# Fitting an antibody to the loops of a PLAT domain-containing protein

How does an antibody grip a surface that offers few large hydrophobic side chains? This site on a PLAT domain-containing protein is mostly loops, rich in alanine, threonine and asparagine, with several acidic residues. A binder has to fit against small groups and make up for the water it strips from polar ones.

Target sequence: MRTDIKNHISVAQTIAPAAHTATATGTGVDLAGFDAAAVQITVGAVANNAFSVEIQESDQQSTGYTAVANADLDGTEPATLTASTTTLIGYHGIKRYIRAVATDAGTGDAVFGVSVIRGNGRVKP

Starting antibody Fv: VH: EVQLVESGGGLVQPGGSLRLSCAASGFTFSDYWMNWVRQAPGKGLEWVSWISPGRGSGYYADSVKGRFTISRDNAKNSLSLQMNSLRDEDTAVYYCARYNTKYGGLGLDVWGQGTTVTVSS VL: DIQMTQSPSSVSASVGDRVTITCRASQGIIKYLAWYQQKPGKAPKFLIYAASNLASGVPSRFSGSGSGTDFTLTISSLQPEDFATYYCLQVGSLPFTFGGGTKVEIK

Predicted structure:
């Protein structure tokens, strides 16, 4: 019998699942009230793989984003997208908001989305 | 005026290491994919690696994967290529190039003059 | 990886000649092909992007065409400064790959 995970995490999208043909700048996901976070990148069909994904952090919802240092990530941000994959990257930084940016090299064409999984919360959903 | 200037080439023994640099000016360096392209003596062009905008994630040709590391320092407008475990076939002129995604061309639109790496016993 | 087959490997021509160079991609790249000119001892010069668009400052005697897998660079009336080696580059899929080059020489 599997134990409960659903009531121990909260998941929000930073980049909506869709066909993307241009740079997608994710929305900031609030980590307030959570001690753990991970970023999930889900890729469907890939016509052209020329996107790179960068995880960014800020103390503010919509401004001040900078790239998360590699030392604060558990896992590797994709330099390109691979069809039919799911990638999980841990976040160990101290900022309140994180987002993803999928930067298009001008020819990118892929179906993907990016979610933030928040856990170890003091206040359960 | 947009300029790229490579440096750090030289003579090195097989198995050795060398670090190339590229100084960029005249554009917002952090906004662009930056590339290394090499050309062996008397041969054609070979794309080696690029690094994405911002902090940057590198992607590599199979011939150099695991041996070369591309990096950027956006505060200094500098691109680097760390080359380890060098082989005779790595002998080439190494060019730094900017990849343009905006109006005016998809492609490597600005090139440096190159720096020569010779790997010889 | 997408292989680019460029032909001919060399062509001998006179000033005023029409020169045609082709590149064939092993897989479709839509129109994401660039052309470069390189003179000895110099870095490549950006000529054409997206198969058919002239880069800034490129003379109108240069033209490009094609889509999918088959692409052509044409010089309508060869000038003395056009004797060089020409390369195609596909930028539709990583890793980027160059064609083998075409040397345009004086007859």

HC and LC mark the binder's heavy and light chains, each numbered sequentially rather than by an antibody scheme. All structures and binding outcomes here are computed, not measured.

## HC Ser57Arg

Does HC Ser57Arg leave the target bound more firmly than the starting design does?

Prediction: Yes, more firmly. In CDR-H2, serine only rests against target Ala79. Arginine keeps that contact, reaches target Thr76, hydrogen-bonds to Asn70 and forms a salt bridge with Glu77. A long, positive side chain appears to suit this polar, acidic patch. Elsewhere, the LC Gly92 backbone gains a hydrogen bond to target Asn48, while the LC Val91 backbone loses one to target Thr107. The mutation is carried forward.

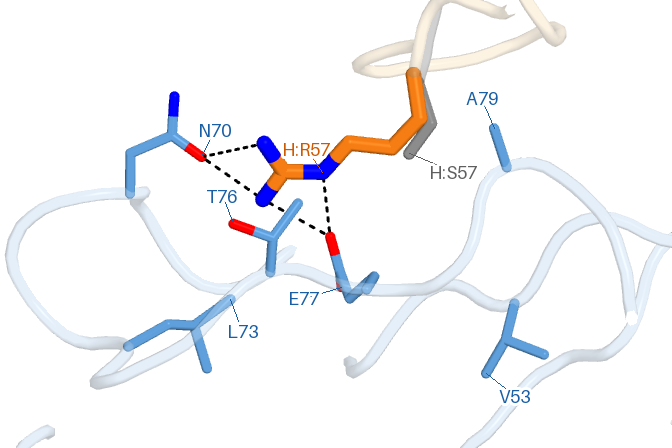
HC Ser57Arg, with the old side chain gray, the new one orange and target residues, including Asn70, Thr76, Glu77 and Ala79, blue. Only one of the repeated predictions is pictured each time, with dashes for its possible hydrogen bonds; the text goes by what most predictions agree on, which may be fewer bonds.

## HC Tyr99Phe

If we make HC Tyr99Phe, do we lose affinity?

Prediction: Yes, expected affinity falls far below that of the best design so far. This CDR-H3 tyrosine lies against target Ala105 and hydrogen-bonds to its backbone. Phenylalanine keeps the ring but lacks the hydroxyl, suggesting that the bond matters. The variant has no reliable modelled arrangement, so its contacts are unknown.

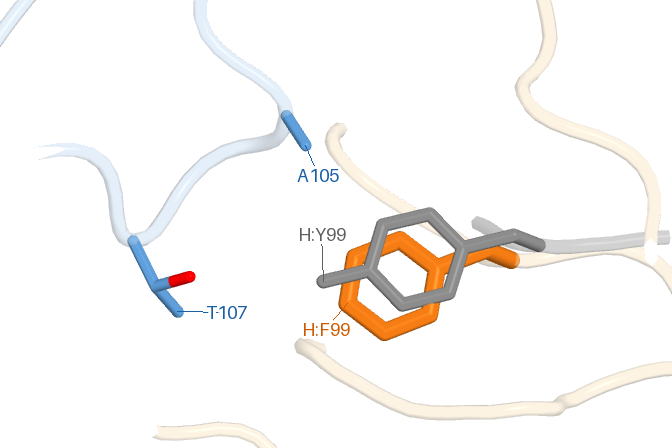
HC Tyr99Phe with target Ala105 and Thr107.

## HC Arg57His

Would HC Arg57His make the binder better?

Prediction: Probably not; it looks far worse than the best design so far, and its placement is uncertain. Histidine is shorter than arginine and mostly uncharged at neutral pH. It probably cannot maintain both the salt bridge to target Glu77 and the hydrogen bond to Asn70.

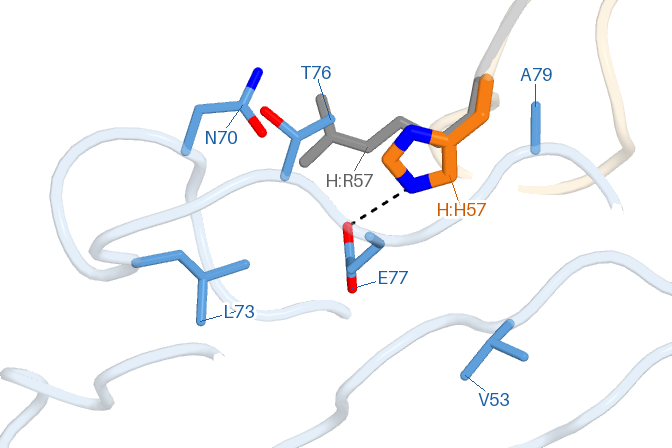
HC Arg57His with target residues including Asn70, Thr76, Glu77 and Ala79.

## LC Tyr32Gln

In terms of binding, is LC Tyr32Gln an improvement or a regression over the best design so far?

Prediction: A large regression. The CDR-L1 tyrosine sits against target Thr107. Flexible, polar glutamine presumably cannot replace the ring's broad surface, though no trustworthy complex emerges to confirm this.

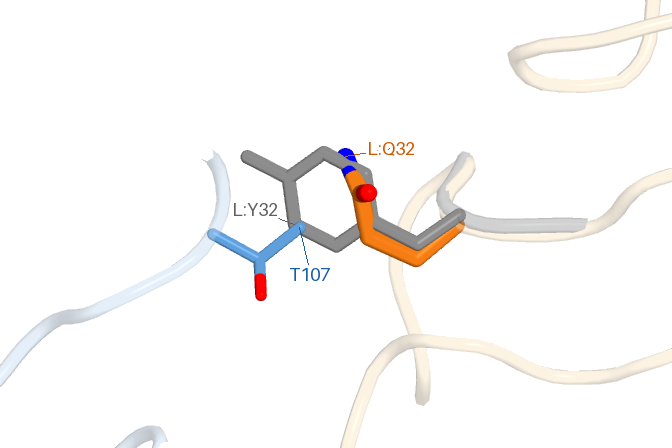
LC Tyr32Gln overlaid on the earlier design's pose, beside target Thr107.

## HC Tyr99Gln

I'm curious: does HC Tyr99Gln hold the target more firmly than the best design so far?

Prediction: No, much less firmly, with no dependable binding geometry. Glutamine can form hydrogen bonds, but lacks tyrosine's reach and ring. Since phenylalanine also fares badly, target Ala105 seems to call for the ring and hydroxyl together.

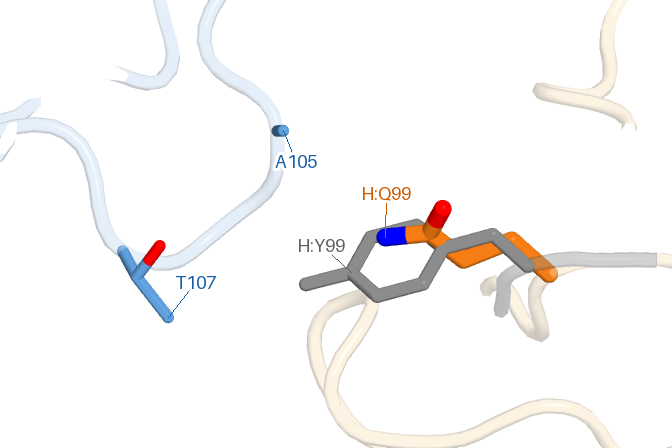
HC Tyr99Gln overlaid on the earlier design's pose, with target Ala105 and Thr107.

## HC Trp33Arg

Does making HC Trp33Arg cost us affinity?

Prediction: Yes, modelled affinity drops sharply. In the best design so far, this CDR-H1 tryptophan spans target Thr103, Asp104 and Ala105. Arginine could in principle pair with the aspartate, but the variant cannot be placed with confidence. The flat ring system likely matters more here than a complementary charge.

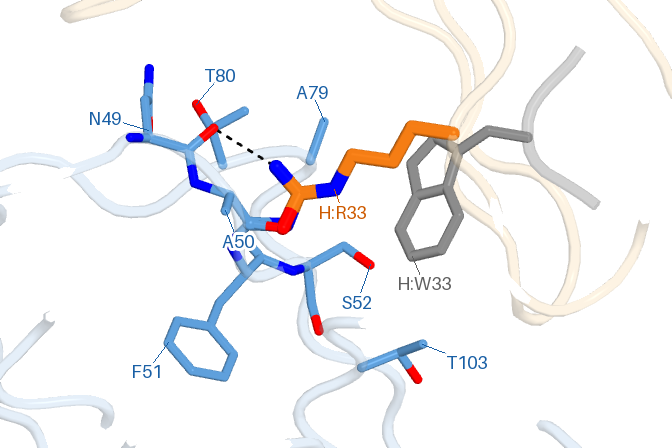
HC Trp33Arg with target residues including Phe51, Ser52 and Thr103.

## HC Ser52Lys

Would HC Ser52Lys improve on the best design so far?

Prediction: Probably not; it looks much worse. This CDR-H2 serine hydrogen-bonds to target Ser52 in the starting design and only grazes it in the best design so far. Lysine may be too long for the space, or be repelled by HC Arg55 and Arg57. Without a credible structure, both ideas remain conjecture.

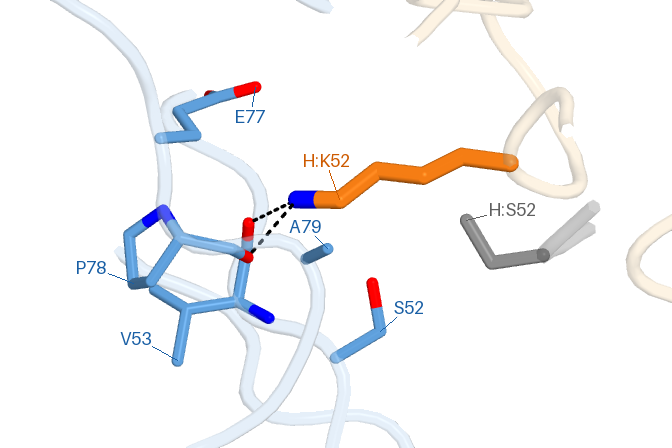
HC Ser52Lys with target residues including Ser52, Val53 and Glu77.

## HC Arg57Lys

For binding, is HC Arg57Lys a step forward or back from the best design so far?

Prediction: A long step back, leaving the complex poorly defined. Lysine keeps the positive charge, so charge alone appears insufficient. As the histidine variant also suggests, engaging target Asn70 and Glu77 together may take arginine's reach and its flat guanidinium group, with several hydrogen-bond donors.

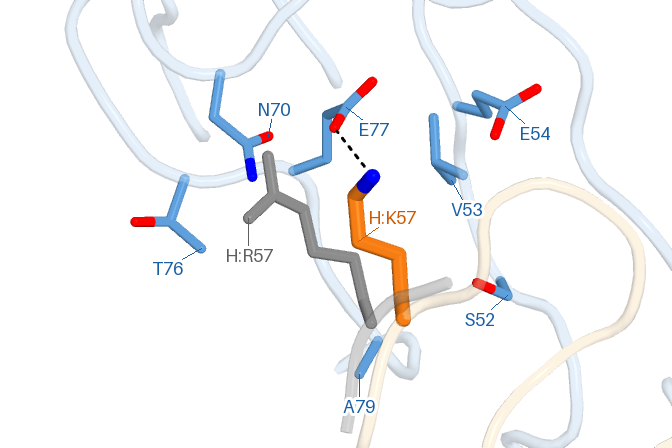
HC Arg57Lys with target residues including Glu54, Asn70 and Glu77.

## HC Trp33Thr

Could you tell me whether HC Trp33Thr grips the target more firmly than the best design so far?

Prediction: No, far less firmly. Threonine is probably too small to cover target Thr103 through Ala105, although its own contacts cannot be established. Neither a long, charged residue nor a small, polar one replaces tryptophan, which points to the value of its broad face.

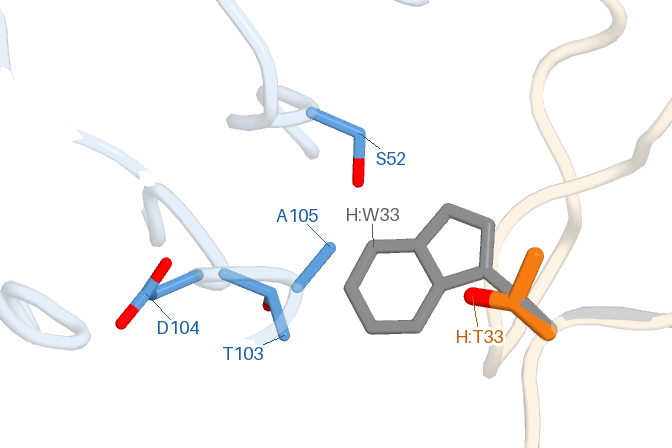
HC Trp33Thr overlaid on the earlier design's pose, with target Ser52, Thr103, Asp104 and Ala105.

## LC Ser93Asn

If we make LC Ser93Asn, do we lose affinity?

Prediction: No, we are expected to gain it over the best design so far. The CDR-L3 serine only brushes target Asn48 and Asn49, whereas asparagine hydrogen-bonds to the Asn49 backbone. Its longer amide side chain plausibly closes a gap that serine cannot. HC Tyr59 also picks up contact with target Ala79. The mutation is kept alongside HC Ser57Arg.

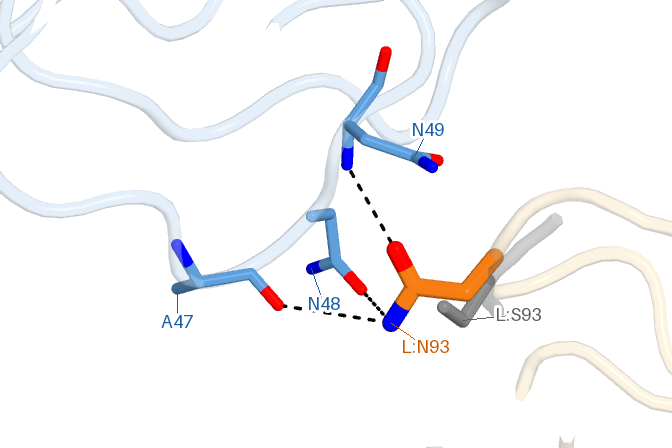
LC Ser93Asn with target Ala47, Asn48 and Asn49.

## HC Trp50Phe

Would HC Trp50Phe make the binder better?

Prediction: Probably, yes; it outperforms the best design so far. Tryptophan at this CDR-H2 position leans on target Ala105, while phenylalanine meets Thr80 instead. The backbones of LC Val91 and Gly92 gain hydrogen bonds to target Thr107, and LC Asn93 settles against target Asn48. The smaller ring may let CDR-L3 seat more closely. This mutation joins HC Ser57Arg and LC Ser93Asn.

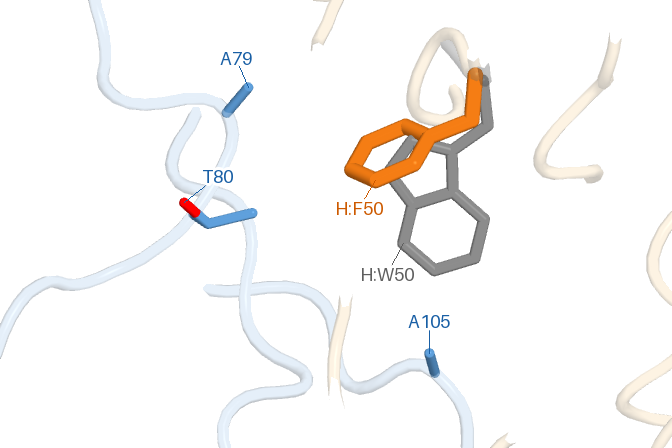
HC Trp50Phe with target Ala79, Thr80 and Ala105.

## LC Gly92Ser

In binding terms, is LC Gly92Ser an improvement or a regression over the best design so far?

Prediction: A severe regression, with no clear bound arrangement. This CDR-L3 glycine hydrogen-bonds to target Thr107 through its backbone. Serine has the same backbone groups, so the likely trouble is crowding, or a loop shape that only glycine adopts easily.

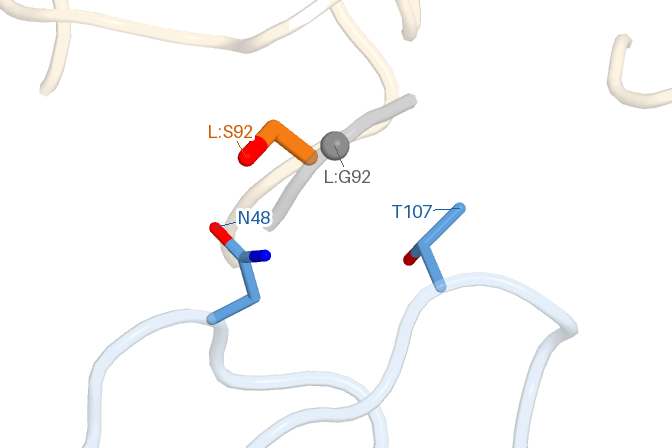
LC Gly92Ser overlaid on the earlier design's pose, with target Asn48 and Thr107.

## HC Pro53Thr

I wonder, does HC Pro53Thr leave the target bound more firmly than the best design so far does?

Prediction: No, much less firmly. The proline hardly meets target Glu54 and Thr103, and the variant's placement is unreliable, so contacts do not explain the loss. Proline's rigidity may hold CDR-H2 in shape for HC Arg55 and Arg57.

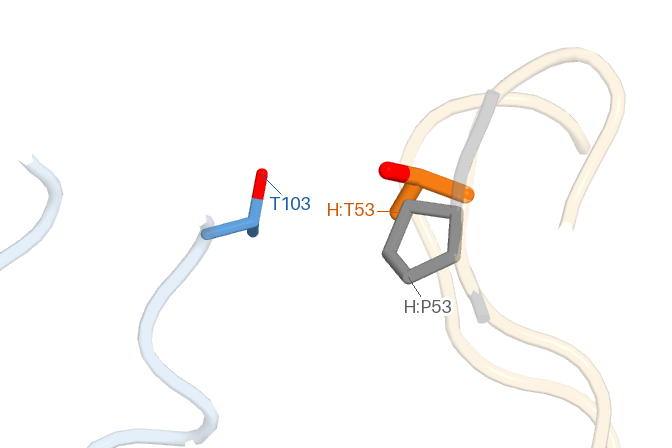
HC Pro53Thr with target Thr103.

## LC Gly28Tyr

Do we give up affinity with LC Gly28Tyr?

Prediction: Yes, computed affinity falls steeply from the best design so far. This CDR-L1 glycine has no consistent contact with the target, and the variant yields no convincing complex. Contacts leave the result unexplained, though tyrosine might distort the loop that carries LC Tyr32.

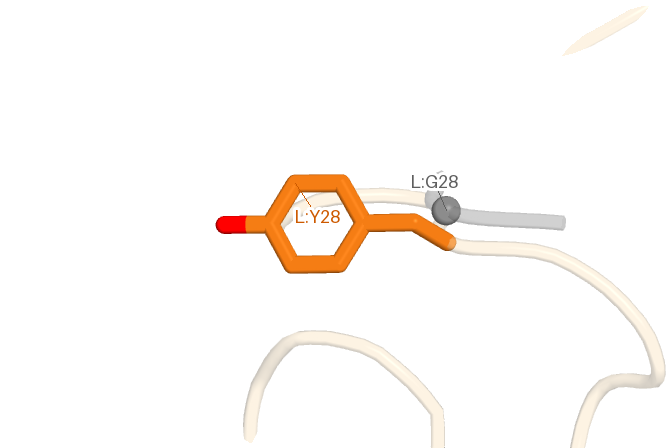
LC Gly28Tyr, with no target residue near enough to be drawn.

## HC Ser57Arg, HC Trp50Phe and LC Ser93Asn together

The best design overall carries these three mutations and is predicted to bind far better than the start, with a confidently modelled interface.

Final sequence: VH: EVQLVESGGGLVQPGGSLRLSCAASGFTFSDYWMNWVRQAPGKGLEWVSFISPGRGRGYYADSVKGRFTISRDNAKNSLSLQMNSLRDEDTAVYYCARYNTKYGGLGLDVWGQGTTVTVSS VL: DIQMTQSPSSVSASVGDRVTITCRASQGIIKYLAWYQQKPGKAPKFLIYAASNLASGVPSRFSGSGSGTDFTLTISSLQPEDFATYYCLQVGNLPFTFGGGTKVEIK

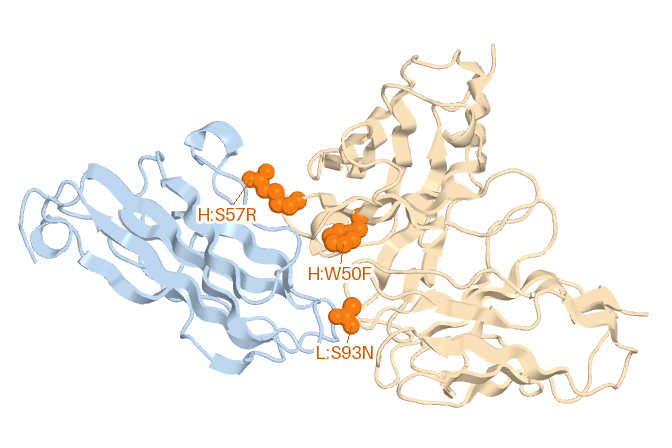
The final complex, with the target pale blue, the binder pale orange and the side chains that differ from the start as orange spheres.

## What does this target want from a binder?

Around target Asn70 and Glu77, the predictions favor arginine specifically. HC Arg57 engages both, while HC Arg55 hydrogen-bonds to target Glu54, Val68 and Asn70.

Along target Thr103 to Thr107, they favor aromatic surfaces: HC Trp33, LC Tyr32 and HC Tyr99 with its hydroxyl, supported by HC Thr101 and Leu106. Bigger is not always better, since HC Phe50, against target Thr80, is preferred to tryptophan.

At target Asn48 and Asn49, they favor the amide of LC Asn93. Next to it, LC Leu94 adds packing and a backbone hydrogen bond, and the LC Val91 and Gly92 backbones hold target Thr107.

The predictions argue against adding positive charge indiscriminately, as at HC Trp33 or Ser52, and against treating lysine as equivalent to arginine. They also favor keeping HC Pro53, LC Gly28 and LC Gly92, which may shape the loops that present these contacts.